Side-chain replacements in a nanobody against an ABC-type polar-amino-acid transporter

The surface this nanobody covered was a patch of helices and adjoining loops on an ABC-type polar-amino-acid transporter, where charged side chains lay among nonpolar ones and exposed backbone. All structures and binding outcomes described here were computed, and none was measured in an experiment.

The target sequence, possibly one domain of the transporter: MTNELSPQYANELPMVVAKNVHKSFGHNEVLKGIDMEVPRGSVVSLLGASGSGKSTFLRCINSLEKIDGGRIWIDGELVGYKEKNGKLHDMTEAEITKQRIRTGMVFQQFNLFAHMTVLENIIEAPINVLGRTRKEAITRARELLERVGLASHHGHYPMQLSGGQQQRVAIARALAMDPEIMLFDEPTSALDPELVGEVLDVMRGLADSGMTMIVVTHEIGFAREVCDQVAFLHDGQVVEQGKPVDVIGNPQHERTQSFLSKVL

The starting nanobody, 119 residues long: QVKLQESGGGLVQPGESLTLSCAVSVRGFSLHTMGWYRQAPGKQREMVASIDPDGNINYLDSVKGRFTVSRDNTKNTVKLQMNSLKPEDTAIYYCNAYNPLLGPRHQYWGQGTQVTVSS

The predicted pose of the binder on its target:
């Protein structure tokens, strides 16, 4: 029973399903049973105070943190485990690395290779991981640089770029791997305020183009105006979830109300 | 949620016409290349017609001059006008949405609609 769904039913499956997800670091339980679904082509923001579990949950989706309980699926594939003889076994590091190819992740830190140009940063993984020819990788990279507004910067090194420009290169680099979903972990938090808008504009363009996205952010305006769903996390649990007009505009839970009163 | 819904299929006589329609629910519809594909029993799925965001159109050689694809970005619909139908056109016809900016993994399909041209 491995090949029975029609193409339309594949479209209807959520891109991400998380069921009863737990994560601890030593004795500190950070995720205490997270349930969430992210539909294909939707944009979901995760809101909550520092320590609520937002970034930990995002990193569990990308297998950068191993869950301690529950299950996560991306596009119907179980994250971090494989079934053998009716039992679940941990994936090897090589298998996890292959699985992560399907997700693009953008961090607060830019993580660009300082010794490589912008173009070289974008084409490295498509060539060495996906086996693309240099010509194919360069063609795609130039398209992506045009999209993020950095076409003329292809020959620059990261130290020649503002933080906002470096983050837009990081977005282009992630997109060059043709991911099914983009995960953003506080992508603007380290930027000077005047640079935040240019990064959010690129993210808005991706959302408008139909990219499935999960965004950990403190930018309530982005969550309100761009996202299809907002999930508010507190103390390792989702306490409120729904459309931005409901969760941000008419919060029902005291913790959501308290958080929003401090940031609005 | 992405959803593509075809309609307009049916049973017709050779030489008759049908209009297929696809209602599409996807963010950024105007940025997608829309396509019609078909699959006859025992054959591979093949592209019949496509229309990209800039309005460039491609047709399968065997349907050129008989089929016309169009799109309406305000209603998020794609249509395939099929004239001078032949028994060889009998197949399930699928609507497809593909966003080239996002890459090959961002492809979506409809459930399909049956077109049967009696022999």
């Amino acid at each position: 029973m491995t090949n029975e769904l029609s193409p339309q039913y594949a479209n209807e499956l959520p891109m991400v399903v998380a069921k009863n997800v737990h994560k601890s670091f030593g004795h500190n339980e950070v995720l205490k049973g997270i349930d969430m679904e992210v539909p294909r082509g939707s944009v979901v923001s995760l809101l909550g105070a520092s320590g609520s579990g937002k970034s930990t949950f995002l990193r569990c989706i990308n297998s950068l943190e191993k869950i301690d309980g529950g299950r996560i699926w991306i596009d119907g594939e179980l994250v971090g485990y494989k079934e053998k003889n009716g039992k679940l076994h941990d994936m090897t590091e090589a298998e996890i690395t292959k699985q992560r190819i399907r997700t693009g992740m953008v961090f607060q830190q830019f993580n660009l290779f300082a010794h490589m140009t912008v173009l070289e940063n974008i084409i490295e993984a498509p060539i060495n991981v996906l086996g693309r020819t240099r010509k194919e990788a360069i063609t795609r990279a130039r398209e992506l640089l045009e999209r993020v507004g950095l076409a003329s910067h292809h020959g620059h090194y990261p130290m020649q770029l503002s933080g906002g420009q470096q983050q837009r290169v990081a977005i282009a680099r992630a997109l060059a791997m043709d991911p099914e979903i983009m995960l953003f972990d506080e992508p603007t938090s380290a930027l000077d305020p005047e640079l935040v808008g240019e990064v959010l504009d690129v993210m808005r363009g991706l959302a408008d183009s139909g990219m499935t996205m999960i965004v950990v952010t403190h930018e309530i305006g982005f969550a309100r105006e761009v996202c299809d769903q907002v999930a508010f996390l507190h103390d390792g649990q989702v306490v409120e979830q729904g459309k931005p007009v409901d969760v941000i505009g008419n919060p029902q839970h005291e913790r959501t109300q308290s958080f929003l009163s401090k940031v609005l | 949620q992405v959803k593509l819904q075809e309609s307009g299929g049916g049973l017709v006589q050779p030489g008759e016409s049908l209009t297929l329609s696809c209602a599409v629910s996807v963010r950024g519809f105007s940025l997608h290349t829309m396509g019609w594909y078909r699959q006859a029993p025992g054959k591979q799925r093949e592209m019949v017609a496509s229309i990209d965001p800039d309005g460039n159109i491609n047709y399968l050689d065997s349907v050129k001059g008989r089929f016309t694809v169009s799109r309406d970005n305000t209603k998020n619909t794609v249509k395939l006008q099929m004239n001078s139908l032949k028994p060889e056109d009998t197949a399930i016809y699928y609507c497809n949405a593909y966003n080239p900016l996002l890459g090959p993994r961002h492809q979506y399909w409809g459930q399909g609609t049956q077109v049967t041209v009696s022999s």

Residues were numbered sequentially along each chain, without an antibody numbering scheme. A script chose the replacements, and each step was compared with the running best, initially the starting design.

The first step, L102Y in CDR3, was predicted to be harmful. The binder's leucine had lain against target S209, G210 and M211, where a helix runs into a loop. The variant could not be placed reliably, but a plausible inference was that this spot suited a compact aliphatic group better than a long, polar-tipped ring.

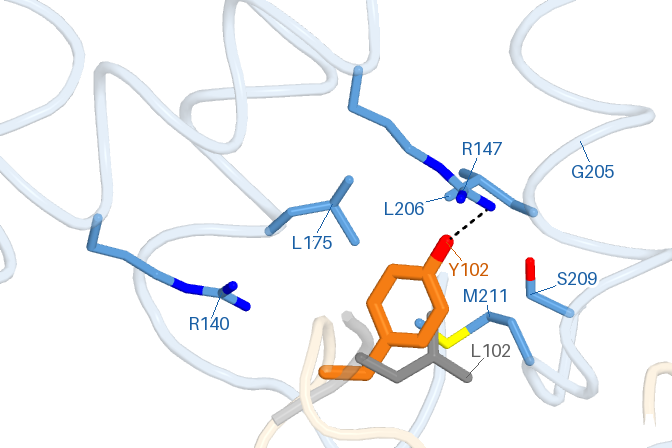
L102Y near target S209 and M211, with the old side chain in gray, the new one in orange and target residues in blue. Only one of the repeated predictions is pictured each time, with dashes for its possible hydrogen bonds; the description keeps to bonds found in a majority of the models.

With R27I+L101Q+H106N, predicted affinity fell. In CDR1, R27 had rested on target A207, hydrogen-bonded to the backbone of V226 and formed a salt bridge with D228. In CDR3, L101 had touched target R147 and bonded through its backbone to R140, while H106 had bonded to the backbone of target P179 and leaned on E180 and M211. Isoleucine could not supply the salt bridge, but with no dependable model, no single replacement could be blamed.

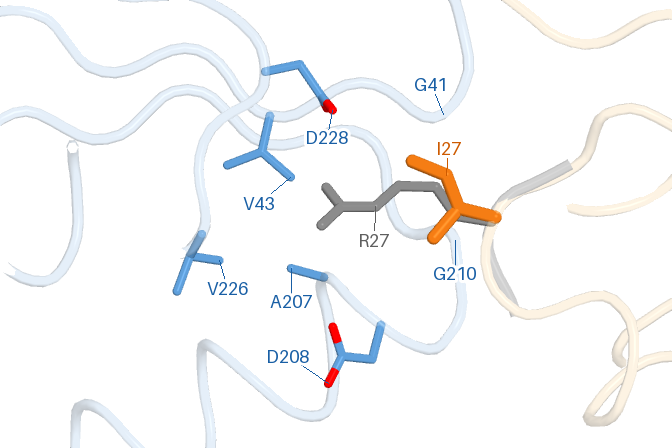
R27I, with the variant laid onto the earlier pose, near target A207, V226 and D228.

N99L, also in CDR3, gave a predicted loss. The asparagine had hydrogen-bonded to the backbone of target S209, which a leucine side chain cannot do. The variant's position was uncertain, though a bulky nonpolar group may have sat poorly beside that polar backbone.

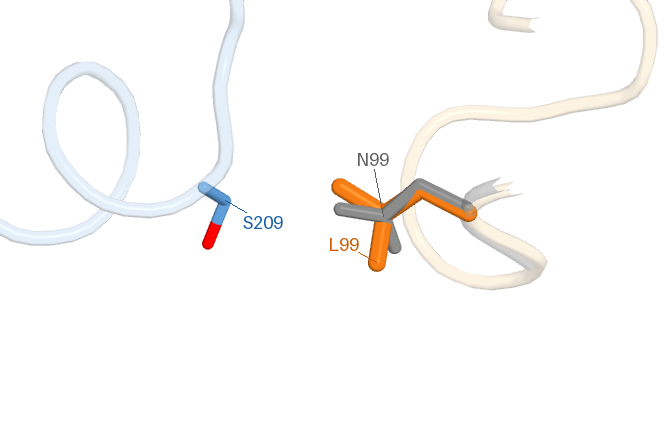
N99L beside target S209.

N99W+L102N+R105H was predicted to bind worse. Besides altering both contacts around target S209, it removed the binder's R105, which had bonded to the backbone of target D178, lain along P179 and E180, and paired with the charge of E180. Histidine is shorter and mostly neutral, so it probably could not do the same, but no trustworthy pose emerged and the effects were inseparable.

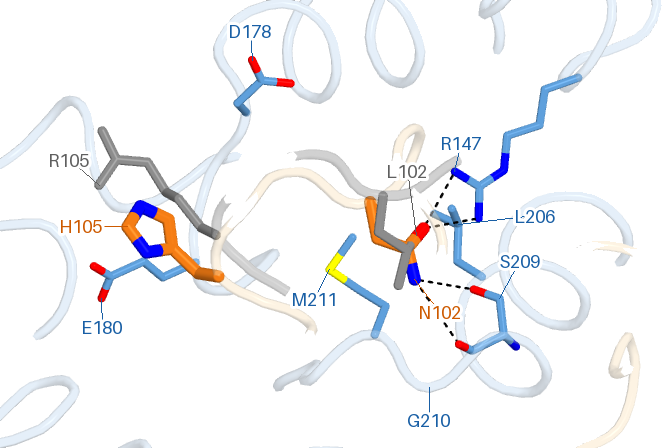
L102N and R105H among target D178, E180, S209, G210 and M211.

The next step, R27F+L101F+P104I, was predicted to be damaging. It gave up the charge that had paired with target D228, enlarged the side chain at target R147, and replaced a CDR3 proline that had rested on target D178. Losing proline might also have loosened the loop. Without a credible placement, the result said little about any one position.

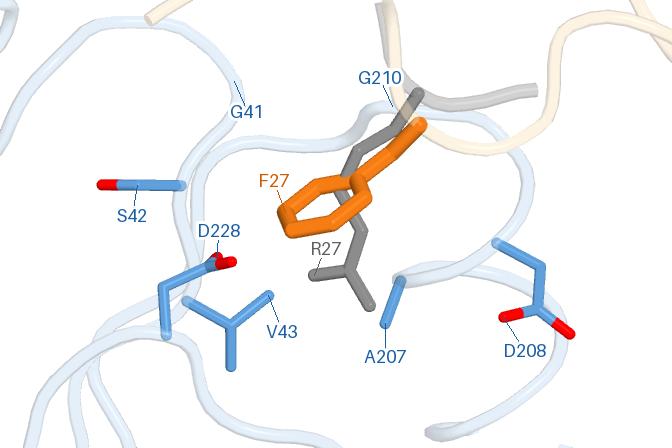
R27F near target A207, D208 and D228.

For R105L alone, predicted affinity dropped, and the model settled on no clear arrangement. The arginine had been close to the like charge of the target's R102, but any relief from that repulsion apparently did not make up for losing the polar contacts with target D178 and E180. A hydrocarbon seemed a poor partner for this acidic loop.

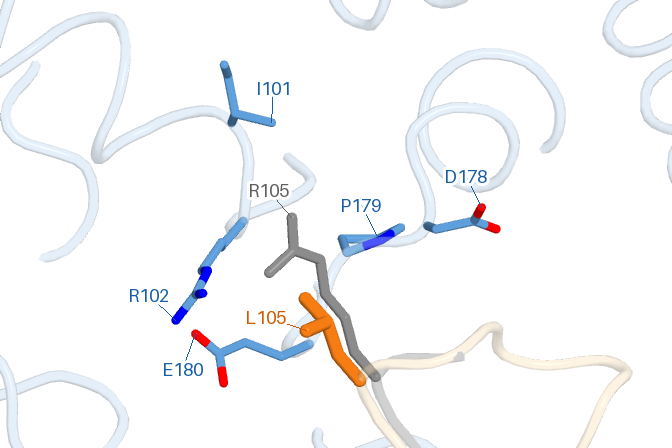
R105L among target R102, D178, P179 and E180.

R27G+P100F+L101N was predicted to be harmful. It deleted the side chain that had reached target D228, put a large ring in place of a CDR3 proline that had only grazed target R140, and set a polar group by target R147. The binding mode was unresolved, and any of these could have contributed. The starting design remained the running best.

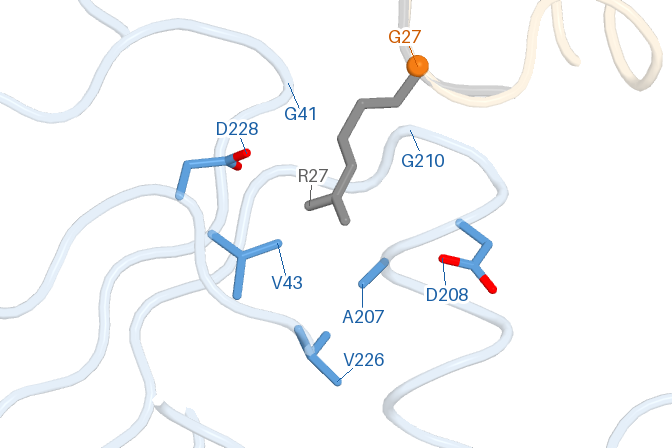
R27G, with the variant laid onto the earlier pose, near target A207, V226 and D228.

L101F by itself brought a predicted gain and became the running best. Like leucine, phenylalanine kept the backbone hydrogen bond to target R140 and the contact with R147, but it also reached target L144 and L206. The larger ring probably covered more of the nonpolar surface between these helical segments. This suggested that the earlier combination containing it had suffered from its other replacements.

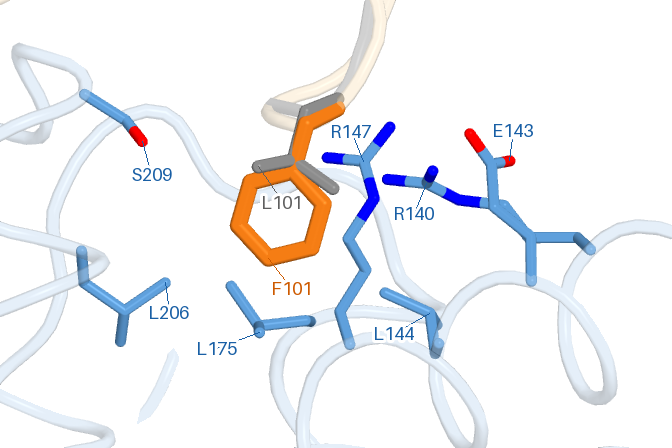
L101F among target R140, L144, R147 and L206.

N99S was predicted to be tolerated, with essentially no change, and was not kept. Serine made only glancing contact with target S209, to whose backbone asparagine had bonded. Elsewhere, the binder's Q111 lost its backbone hydrogen bond to target Q8. Neither bond appeared to be essential.

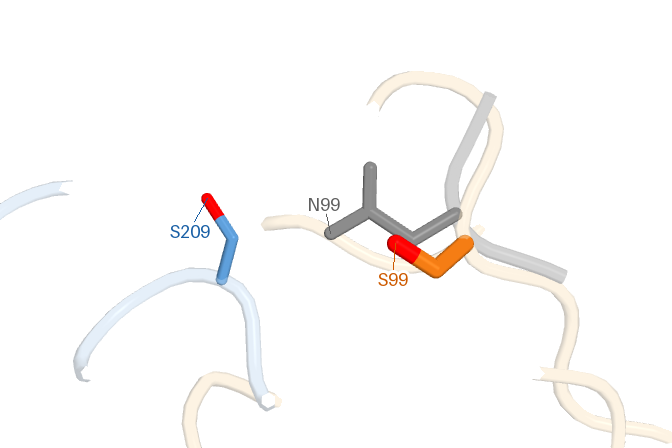
N99S beside target S209.

H32Y+R105K+Y108F was predicted to bind better, and all three replacements were carried forward. In CDR1, H32 had scarcely reached target S209, whereas Y32 lay against it and hydrogen-bonded to the backbones of D208, S209 and G210. A longer side chain with a hydroxyl plausibly suited the exposed backbone at this helix end. K105 kept the bond to target D178 and the contact with E180, without the salt bridge or the close approach to target R102. In CDR3, Y108 had touched target N11 and R40, while F108 lay on R40, G41 and G210.

The binder also shifted. Its Q1 gained a backbone hydrogen bond to target D228, N99 came to rest against target S209, and R27 lost its contacts with target A207 and its salt bridge to D228. The gain could not be assigned to any one replacement.

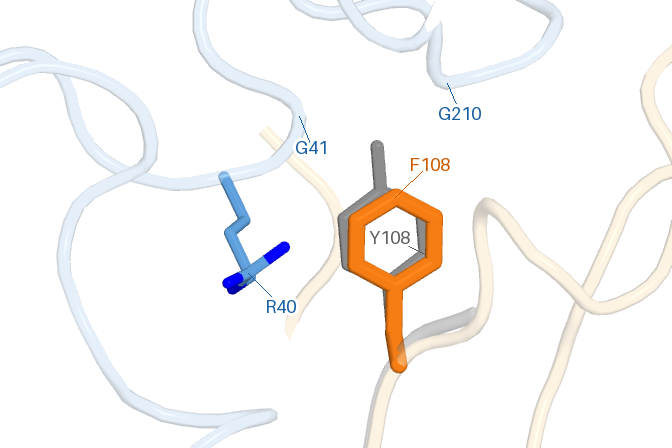
Y108F, with the old binder laid onto the new pose, near target R40, G41 and G210.

F108W produced a large predicted loss. Tryptophan left the site at target R40, G41 and G210 and touched N11 instead, and the binder moved again. Y32 lost its bonds to target D208 and G210, and Q1 lost its bond to target D228. New contacts from N99, L102 and W109 to target S209, G210 and P7, respectively, did not compensate. The double ring was probably too large to lie where phenylalanine had.

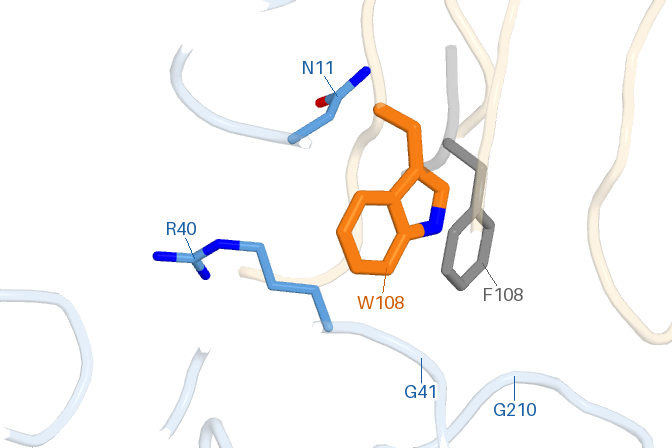
F108W near target N11, R40, G41 and G210.

With the reversion F101L, predicted affinity fell sharply. In the running best, the ring had lain across target E143, L144 and R147, with its backbone bonded to R140. The leucine variant could not be positioned with confidence, supporting the inference that the ring anchored CDR3 on this helix.

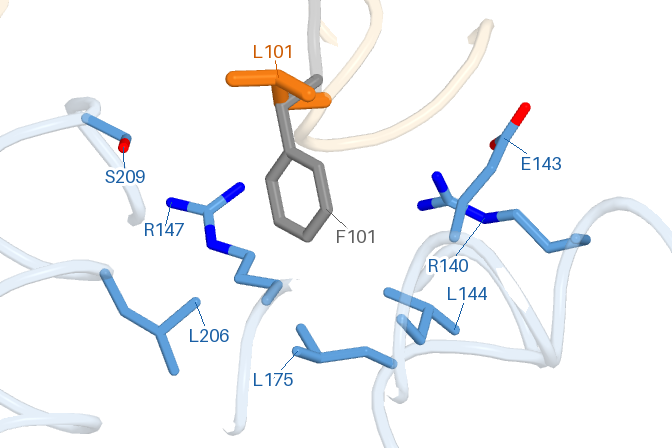
F101L among target R140, E143, L144 and R147.

N99S, now in the context of Y32, K105 and F108, was predicted to be advantageous and was kept. Both asparagine and serine simply rested on target S209, so the contacts did not explain the gain. Asparagine no longer had a hydrogen bond to lose, and a smaller residue may have fitted the shifted pose more easily.

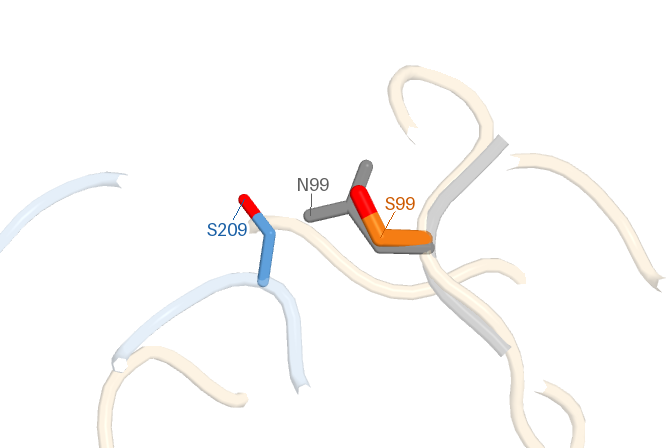
N99S next to target S209.

G28K in CDR1 was predicted to be helpful and was carried forward. The glycine had bonded to the backbone of target D208 in the starting design but by now made no lasting contact. Lysine lay against D208, binder L31 also met that residue, and R27 regained its contact with target A207 and its salt bridge with D228. A positive side chain plausibly suited this acidic edge, although K28 showed no salt bridge of its own.

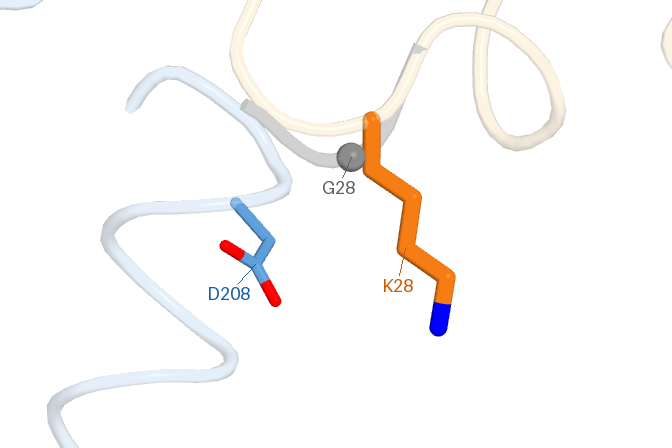
G28K beside target D208.

The best design overall carried G28K+H32Y+N99S+L101F+R105K+Y108F. It had a confidently modelled interface and was predicted to bind far better than the starting nanobody.

Its sequence: QVKLQESGGGLVQPGESLTLSCAVSVRKFSLYTMGWYRQAPGKQREMVASIDPDGNINYLDSVKGRFTVSRDNTKNTVKLQMNSLKPEDTAIYYCNAYSPFLGPKHQFWGQGTQVTVSS

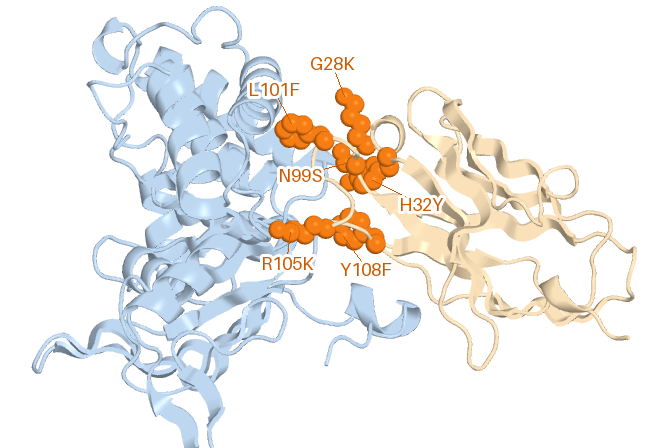
The whole final complex, with the target in pale blue, the binder in pale orange and the side chains that differ from the start as orange spheres.

For this target, the predictions favored phenylalanine at binder position 101, against the helix bearing target L144 and R147. Around target D208 to M211, they favored leucine at 102, a small polar serine at 99 and lysine at 28. Tyrosine at 32, lysine at 105 facing the target's acidic D178 to E180 loop, and phenylalanine at 108 over target R40 and G41 were favored as a set. The best model also retained R27 at target D228, H106 at target P179 and E180, and framework R45, Y94 and W109 against target P7, though none of these was tested alone. The predictions weighed against leucine at 99 or 105, tyrosine at 102 and, most strongly, tryptophan at 108 or a return to leucine at 101.